# Side-chain swaps in a nanobody against an M41 peptidase

The target was a family M41 peptidase from Methylobacteriaceae.

Target sequence: MMVEHGHLVRHVPERYPRGALRQMARTKGRRRLTCHHEAGHALTRWYFGHKTDSALVLTVDEVCAGKTIRNRKGVVIDGCEGIVEGYDIHGYPYGPMLTTGSAEEQDYSNYLRAINRDIELINCFAGITAEAHYRHASVSACMLAGGIQDMHHARGLVDAWDLPYEEQQALLRLSELRAAALVRSKPGSAAIKAIAEALMERGRLTGEQIARLCRKAYNGRECAHSAWNAHWPATPKQIRAGFIPERLGQIA

Starting nanobody, numbered sequentially along the chain: QVQLQESGGGLEQPGGSLRLSCATSGVTSIIHSMGWYRQAPGKQRELVATFFDDGGKDYADFVEGRFTISRDNAKNTVYLQMNGLRPEDTAVYYCHAKIWNYEERTLPDYWGQGTQVTVSS

Co-folded model of the target and the binder:
Amino acid sequence: MMVEHGHLVRHVPERYPRGALRQMARTKGRRRLTCHHEAGHALTRWYFGHKTDSALVLTVDEVCAGKTIRNRKGVVIDGCEGIVEGYDIHGYPYGPMLTTGSAEEQDYSNYLRAINRDIELINCFAGITAEAHYRHASVSACMLAGGIQDMHHARGLVDAWDLPYEEQQALLRLSELRAAALVRSKPGSAAIKAIAEALMERGRLTGEQIARLCRKAYNGRECAHSAWNAHWPATPKQIRAGFIPERLGQIA
Amino acid sequence: QVQLQESGGGLEQPGGSLRLSCATSGVTSIIHSMGWYRQAPGKQRELVATFFDDGGKDYADFVEGRFTISRDNAKNTVYLQMNGLRPEDTAVYYCHAKIWNYEERTLPDYWGQGTQVTVSS
């Protein structure tokens, strides 16, 4: 019996009644917008060292025929247009903050949980930021439409940490800035465009196909598993400059 | 002070096997992960495999099932069994660990000195 490593982590897709979904799917440009949204999640997962299992965006014909999405665990997801699924390599949760065990165990576990929380927060903004960039629209407008579930998830992540309100807002704002830096960087925007076009053409991409597109945009570089070093998550300035964690793991 | 000691490198023929070992000393706290990176001349260092404190494992895509990472928990030693060796596997292989520093509340990286693996022809 094979033990699955890491937590299966997926974007929680927006879900719509079947009639509305069919009407939306027939809207000109809708599918390409969805492909950019999912590409934002896919790039973000690769950039921050999480493995992506797959990305899927249904065609207009598939939506109109009532096709549903089945995730890796076989669960049917009705009323959505696409999904990105992957794994956190370490299996560490995003929270809540651990308050039991020895002081050392708490400090160690909460350090890891906070890093994973921060990466997932950036991913919560990644889809809507990619969408906003593609549309030349505000991120706020995308939050109120295609980003409702992503923002609900983001609020749950910060709430699990019992942070003061101002610290919650600062963390959310910093996460948005990091997502925007990634999406708007030269290599990040190139990767998103490549992934979105591949999703338009093929409908489904494997994690390796996504990784290949990202590596090409980042000049053949690999995003290293060592994203958990002391310099992580990277600042918006570093992300805009095309920083990848591998550089921080060099041998002295 | 923490030290990582690699062993098991050497010269092998294509299709052959090597087993790398990495032993730790001076560890006073939680070992988050231990694993292997490699660096060929003129290339950037790249992940090969990592073993995590929760039992999880991660392999680079180029491994393609040829290498297996394992850990002896009693000795804080990690092994890399390398089968089906190819000339492109030629590199210096570095042991890597992330070990909790409870005084600073950080998770610093530790590196070995490296062991040469050469696959001829």
């Amino acid at each position: 019996m094979m033990v699955e490593h890491g937590h299966l982590v997926r974007h929680v897709p927006e879900r719509y009644p079947r009639g509305a979904l069919r009407q939306m799917a027939r809207t000109k440009g809708r599918r390409r917008l969805t492909c950019h949204h999912e590409a934002g999640h896919a790039l973000t997962r690769w950039y921050f060292g999480h493995k992506t299992d797959s990305a899927l965006v249904l065609t207009v014909d598939e939506v109109c025929a009532g096709k549903t999405i089945r995730n890796r665990k076989g669960v049917v997801i009705d009323g959505c247009e696409g999904i990105v699924e992957g794994y956190d390599i370490h299996g560490y949760p995003y929270g809540p903050m651990l308050t039991t065990g020895s002081a050392e165990e708490q400090d160690y576990s909460n350090y890891l949980r906070a890093i994973n929380r921060d990466i997932e927060l950036i991913n919560c903004f990644a889809g809507i930021t990619a969408e906003a960039h593609y549309r030349h629209a505000s991120v706020s407008a995308c939050m109120l439409a295609g980003g409702i579930q992503d923002m609900h998830h983001a609020r749950g992540l910060v709430d699990a940490w019992d942070l003061p309100y101002e610290e919650q807002q600062a963390l959310l704002r910093l996460s948005e800035l990091r997502a925007a830096a990634l999406v708007r960087s030269k290599p990040g925007s190139a990767a998103i465009k490549a992934i979105a076009e591949a999703l338009m053409e093929r409908g489904r991409l494997t994690g390796e196909q996504i990784a290949r597109l990202c590596r090409k945009a980042y000049n053949g570089r690999e995003c290293a598993h060592s994203a958990w070093n002391a310099h992580w998550p990277a600042t918006p300035k570093q992300i805009r400059a095309g920083f990848i964690p591998e550089r921080l793991g060099q041998i002295a | 002070q923490v030290q990582l000691q690699e062993s098991g490198g050497g010269l092998e023929q294509p299709g052959g096997s090597l087993r790398l070992s990495c032993a730790t000393s001076g560890v006073t706290s939680i070992i988050h992960s231990m694993g292997w990176y490699r660096q060929a001349p003129g290339k950037q260092r790249e992940l090969v495999a990592t073993f995590f404190d929760d039992g999880g494992k991660d392999y680079a895509d180029f491994v393609e099932g040829r290498f297996t990472i394992s850990r002896d928990n009693a000795k804080n030693t990690v092994y890399l069994q390398m089968n089906g060796l190819r000339p492109e596997d030629t590199a210096v292989y570095y042991c890597h660990a992330k070990i909790w520093n409870y005084e600073e509340r950080t998770l610093p990286d530790y590196w070995g000195q490296g062991t040469q693996v050469t696959v001829s022809s």

Every structure and every effect on binding described here was computed, not measured.

## CDR1 and CDR3 at the helical face

The first variant changed the binder's Ile30 to Phe, in CDR1, where the isoleucine lay against the target's Tyr108. The predicted result was an improvement, and Phe30 was carried forward in the running best. The ring kept Tyr108 and also reached the target's Glu104 and Glu105. Its broader surface probably covered more of the helix, enough to outweigh a lost hydrogen bond between the binder's His32 and that tyrosine.

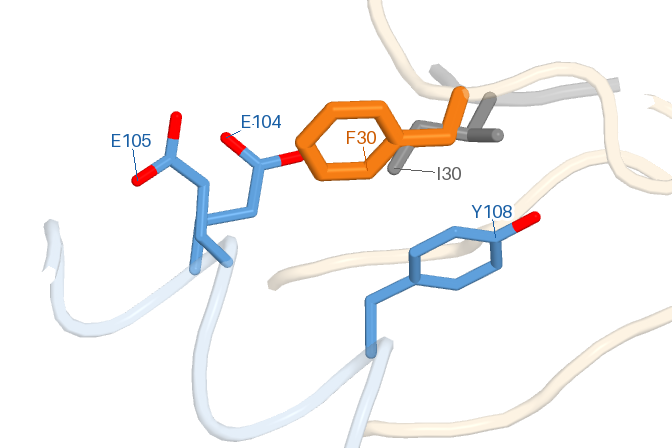
Ile30 to Phe beside the target's Glu104, Glu105 and Tyr108, with the old side chain in gray, the new one in orange and target residues in blue. Throughout, dashed lines are the polar contacts of just the one model drawn; a bond that most other predictions lack is treated as absent in the text.

Next came Leu107 to Asn in CDR3, where the leucine rested on the target's Tyr111. Taken on its own, the swap appeared to disfavor predicted binding strongly, and it was dropped. The nanobody could no longer be placed reliably, so there were no new contacts to read. Asparagine is close to leucine in size but polar, which suggests that the tyrosine needed a nonpolar partner.

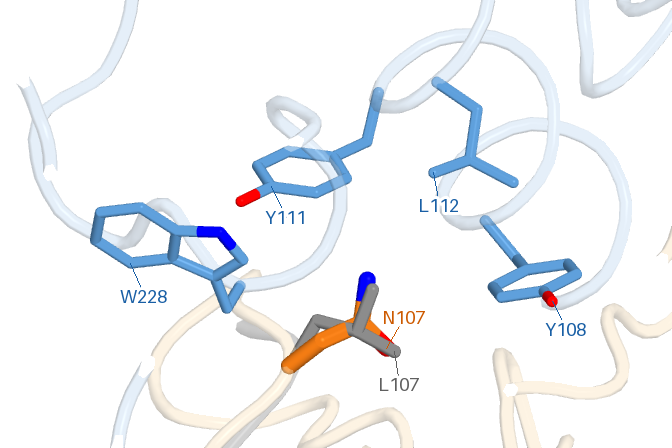
Leu107 to Asn, with the target's Tyr108, Tyr111, Leu112 and Trp228.

Phe30 to Met replaced the binder's ring over the target's Glu104, Glu105 and Tyr108. With this swap the complex was predicted to be less stable, so Phe30 stayed. Methionine touched the same residues, and the contacts alone did not explain the difference. A flexible chain may simply fit this surface less well than a rigid, flat ring.

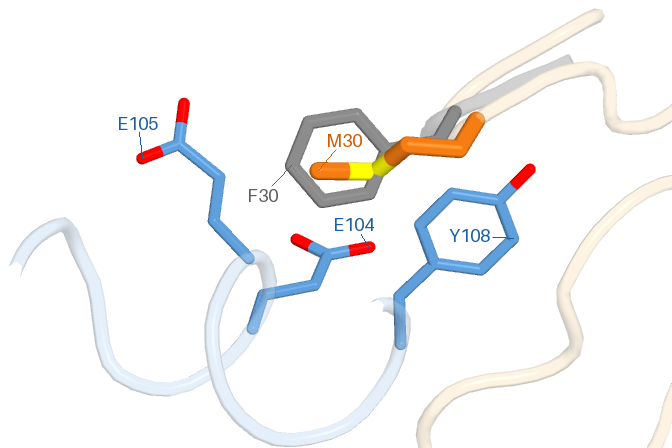
Phe30 to Met, with the target's Glu104, Glu105 and Tyr108.

One position along CDR1, Ser29 to Tyr replaced a hydroxyl that was hydrogen-bonded to the target's Glu104. In the prediction this was a setback, and the serine was retained. Tyrosine only grazed the glutamate and made no such bond, presumably because its hydroxyl sits much farther from the backbone.

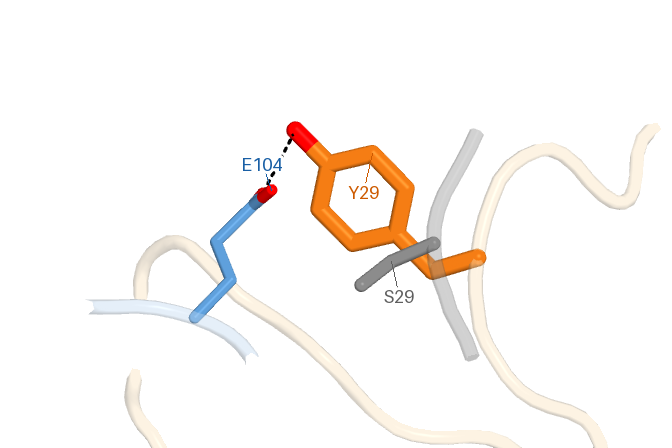
Ser29 to Tyr beside the target's Glu104.

## CDR2 and the neighboring loops

In CDR2, Lys57 to Asn removed a side chain that lay against the target's Glu4 and formed a salt bridge with it. By itself, the swap appeared neutral for predicted binding and was not kept. Asn57 found no lasting partner, while the binder's Lys98 picked up contact with the target's Asn229. The salt bridge probably contributed little, as is common for exposed charge pairs.

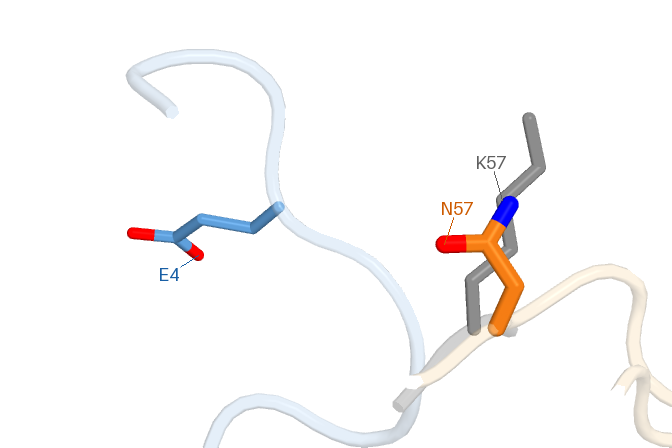
Lys57 to Asn beside the target's Glu4.

The next variant combined Phe30 to Leu, Phe52 to Ile, Arg105 to Leu and Leu107 to Trp. On the target, Phe30 had covered Glu104, Glu105 and Tyr108, Phe52 had touched His90, Arg105 had formed a salt bridge with Asp107, and Leu107 had met Tyr111. With these swaps the complex was predicted to be far less stable, and none was retained. No trustworthy arrangement of the two chains emerged. The lost rings, the lost charge pair or the extra bulk at 107 could each have mattered.

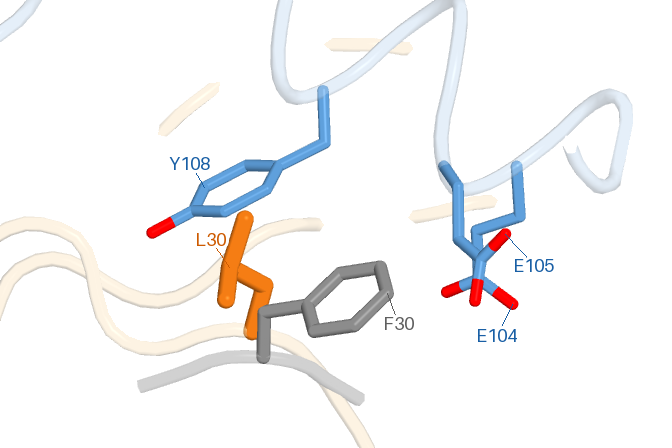
Phe30 to Leu, laid onto the earlier design's pose, with the target's Glu104, Glu105 and Tyr108.

Tyr102 to Lys altered a CDR3 residue that leaned on the target's Glu104. The computed verdict was an improvement, and Lys102 joined Phe30 in the running best. Lysine touched the same glutamate without a defined salt bridge, so the contacts did not account for the gain. A positive charge may have suited the acidic surroundings created by the target's Glu104 and Asp107.

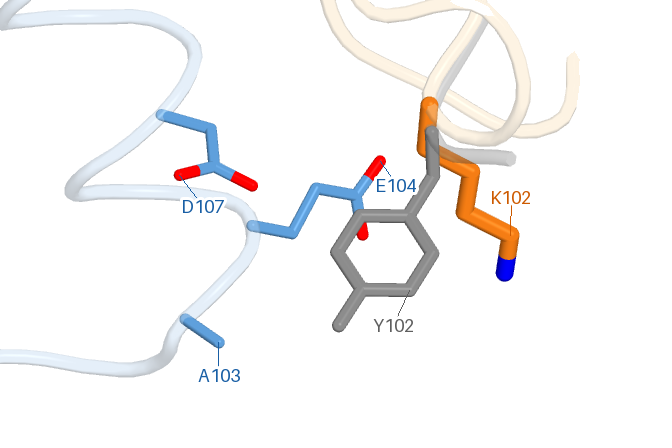
Tyr102 to Lys, with the target's Ala103, Glu104 and Asp107.

Gly56 to Asn added a side chain in CDR2, where the glycine had only brushed the target's Ile89. Taken alone, it appeared to leave predicted binding about the same, and the running best kept its glycine. Asn56 touched the target's His5 and His90 and hydrogen-bonded to the His90 backbone. Elsewhere, the binder's Trp111 gained contact with the target's Leu248, while the binder's Phe52 lost the target's Ile89. Gains and losses may have roughly cancelled.

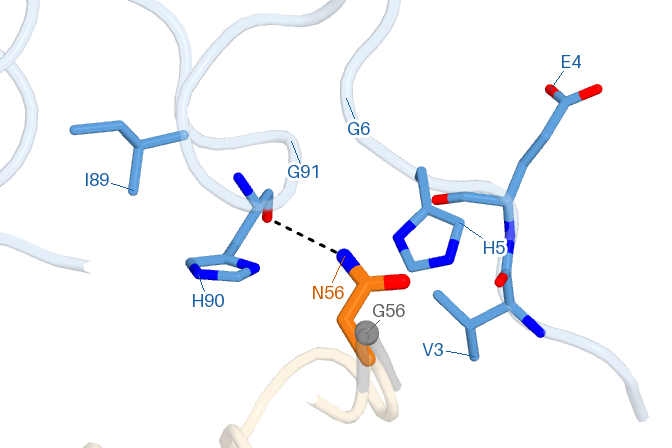
Gly56 to Asn, with target residues including His5, Ile89, His90 and Gly91.

Phe30 to Tyr and His32 to Ile in CDR1 were then tried with Gly55 to Leu in CDR2 and His96 to Trp in CDR3. Phe30 had lain over the target's Glu104, Glu105 and Tyr108, and His32 against its Tyr108, Leu112 and Trp228. Gly55 and His96 had no consistent target partners. The resulting complex was expected to be much less stable, and the set was discarded. Its binding geometry was too uncertain to interpret. Added bulk at 55 or 96 could have disturbed the loops, but the CDR1 swaps were also possible causes.

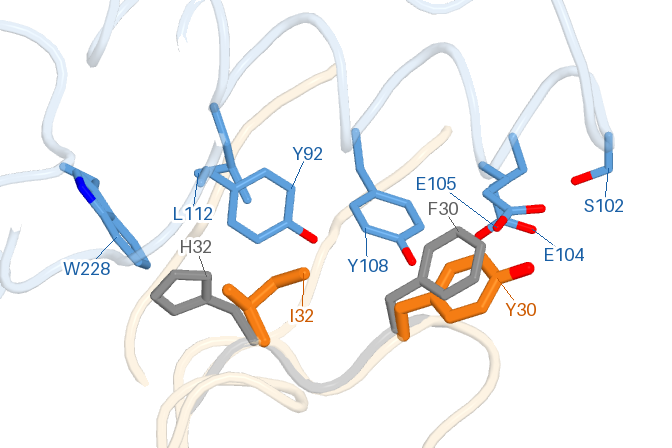
Phe30 to Tyr and His32 to Ile, with target residues including Tyr92, Glu104, Glu105, Tyr108, Leu112 and Trp228.

Lys57 to Ile revisited a CDR2 residue that, in the current running best, had no stable hold on the target. The prediction was a neutral change, and Lys57 stayed. Isoleucine skimmed the target's Val3 and His5, and the binder's His32 gained contact with the target's Tyr92. Since charged, polar and hydrophobic residues fared alike, position 57 was probably peripheral.

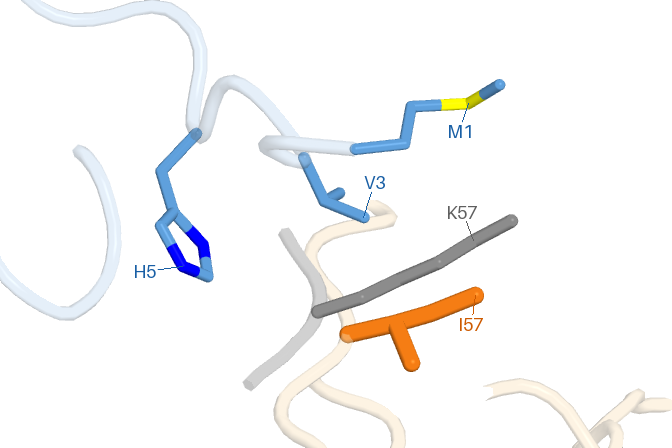
Lys57 to Ile, with the target's Met1, Val3 and His5.

## CDR3 and the loop around His90

The following variant carried Ser29 to Arg, Asp54 to Gly, Arg105 to Glu and Asp109 to Ser. Ser29 had hydrogen-bonded to the target's Glu104, and Asp54, in CDR2, had touched its His90 and bonded to its Gly91 backbone. In CDR3, Arg105 had paired with the target's Asp107, and Asp109 had touched its Leu248. Taken together, the swaps appeared to disfavor predicted binding and were dropped. Arg29 and Ser109 made no persistent contacts, Gly54 hardly reached the target's His90 and Gly91, and Glu105 put a negative charge near the target's Asp107. Repulsion and lost hydrogen bonds were both plausible causes, but their effects could not be separated.

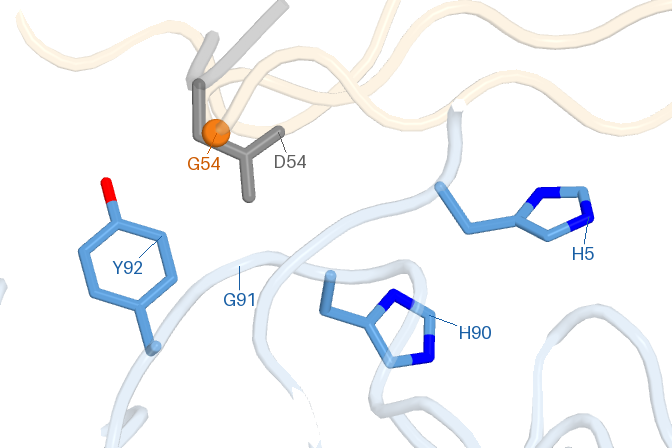
Asp54 to Gly, with the target's His5, His90, Gly91 and Tyr92.

Trp100 to His shrank a CDR3 side chain that spanned the target's Glu104, Asp107, Tyr108 and Tyr111. With histidine there, the complex was predicted to be far less stable, so Trp100 remained. The nanobody had no dependable placement on the target. The smaller, more polar ring probably could not cover the stretch of helix that the indole had occupied.

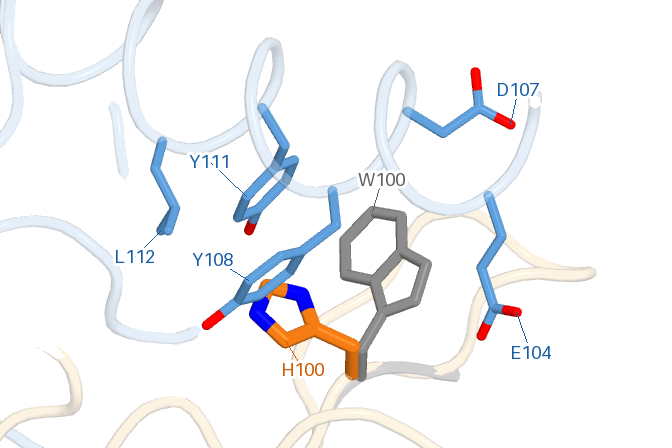
Trp100 to His, laid onto the earlier design's pose, with the target's Glu104, Asp107, Tyr108, Tyr111 and Leu112.

Another variant joined His32 to Phe, Thr50 to Glu, Asp54 to Asn and Asp109 to Val. On the target, His32 had contacted Tyr108, Leu112 and Trp228, while Thr50, in CDR2, had hydrogen-bonded to Arg247. Asp54 had engaged His90 and the Gly91 backbone, and Asp109 had touched Leu248. The predicted net effect was neutral, and the running best was unchanged. Phe32 traded the target's Tyr108 for Tyr92 while keeping its other partners, and Asn54 bonded to the target's Ile89 backbone. Glu50 and Val109 had no regular contacts. Each swap may have been minor, or opposing effects may have balanced.

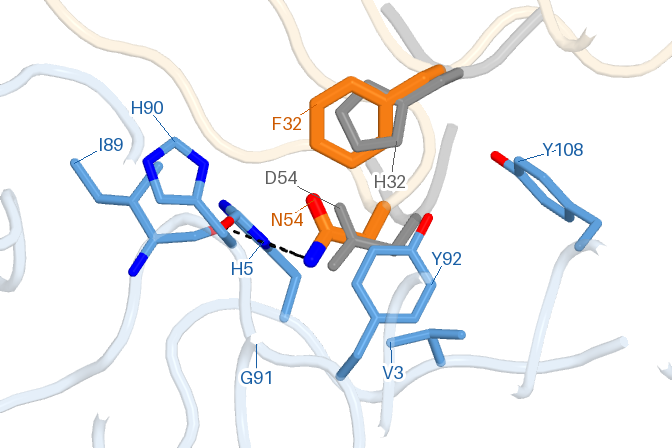
His32 to Phe and Asp54 to Asn, with target residues including Ile89, His90, Gly91, Tyr92 and Tyr108.

Asp109 to Pro changed the CDR3 residue that sat against the target's Leu248. On its own, it appeared neutral for predicted binding and was not adopted. Proline lay against the target's Arg247 and Gly249 and made a main-chain hydrogen bond with its Gln250. This patch seemed to accept different arrangements without much preference.

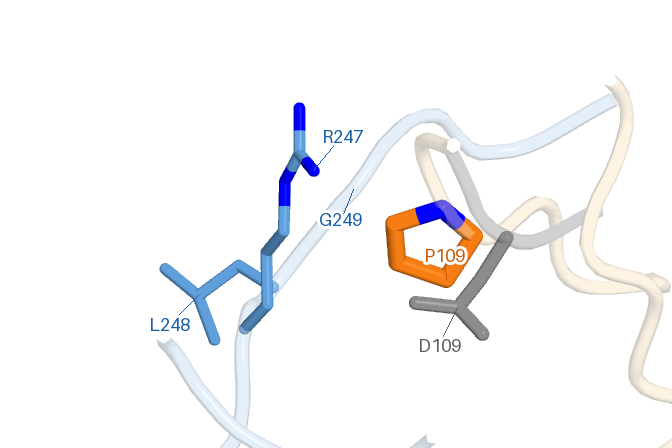
Asp109 to Pro, with the target's Arg247, Leu248 and Gly249.

Phe52 to Met was then combined with Trp100 to Val, Lys102 to His and Asp109 to Phe. On the target, Phe52 had rested on Ile89 and His90, Trp100 on Glu104, Asp107, Tyr108 and Tyr111, Lys102 on Glu104, and Asp109 on Leu248. With these swaps the modelled complex was much less stable, and all were rejected. No convincing bound structure was obtained. Losing Trp100 was a natural suspect given the histidine result, although this variant did not isolate it.

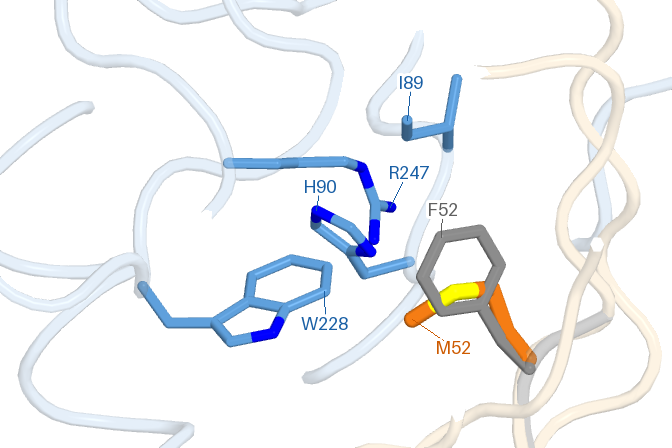
Phe52 to Met, laid onto the earlier design's pose, with the target's Ile89, His90, Trp228 and Arg247.

Phe52 to Leu, Asp54 to Asn and Gly56 to Asn in CDR2 were tried with Lys98 to Thr in CDR3. Phe52 had lain on the target's Ile89 and His90, and Asp54 had engaged its His90 and Gly91 backbone. Gly56 had only light contact with the target's Ile89, as did Lys98 with its Trp228 and Asn229. The predicted outcome was an improvement, and the whole set entered the running best.

Leu52 kept the ring's partners, Asn54 hydrogen-bonded to the target's backbone at Ile89 and His90, and Asn56 did so at Ile89. Thr98 just grazed the target's Trp228. The binder's Asp109 gained a hydrogen bond to the target's Asn229, while the binder's Asp53 lost its packing against the target's Tyr92. Amides can both donate and accept hydrogen bonds, which may suit this loop's backbone. Still, Asn56 had been neutral alone and Asn54 had been part of a neutral set, so no single swap could take the credit.

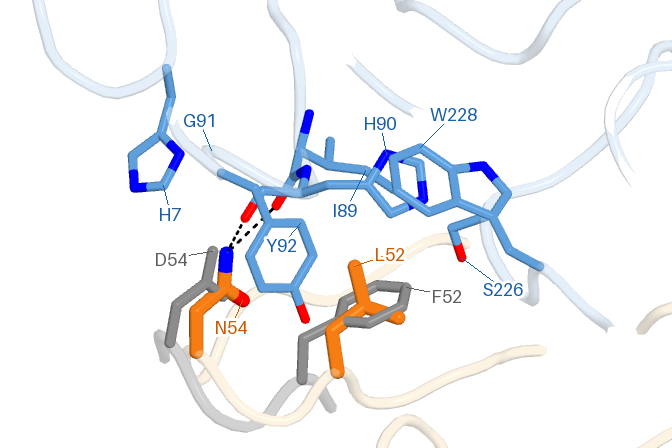
Asp54 to Asn and Phe52 to Leu, with target residues including Ile89, His90, Gly91, Tyr92 and Trp228.

## The whole interface

That variant was the best overall, carrying Phe30, Leu52, Asn54, Asn56, Thr98 and Lys102. It was predicted to bind far better than the starting nanobody, with a confidently modelled interface.

Final sequence: QVQLQESGGGLEQPGGSLRLSCATSGVTSFIHSMGWYRQAPGKQRELVATFLDNGNKDYADFVEGRFTISRDNAKNTVYLQMNGLRPEDTAVYYCHATIWNKEERTLPDYWGQGTQVTVSS

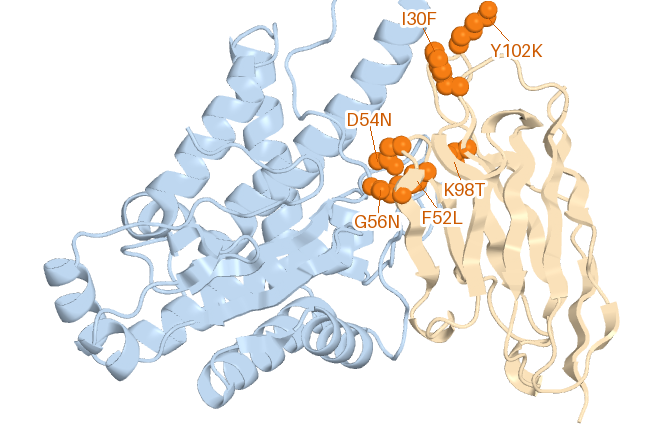
The final complex, with the target in pale blue, the binder in pale orange and side chains that differ from the start as orange spheres.

The predictions favored broad, nonpolar coverage of the target's helix from Glu104 to Leu112. The binder's Trp100 and Leu107 were the most sensitive positions tested singly, and at 30, Phe outperformed Ile and Met. Around them, the acidic target residues were best served by a small hydrogen-bond donor at 29 and Lys at 102. Arg105 kept a salt bridge with the target's Asp107, though it was never tested alone.

At the target's Ile89 and His90, the favored combination was Leu52 with backbone-binding Asn54 and Asn56, accompanied by Thr98. The binder's Asp53 bonded to the target's Tyr92 and Tyr108, and the binder's Asp58 paired with the target's Lys51, but neither was varied. Positions 57 and 109 tolerated the single swaps tried without predicted gain.

The predictions argued against a smaller ring at 100, a polar residue at 107, a flexible chain at 30 and a bulky one at 29. More tentatively, they discouraged a negative charge facing the target's Asp107.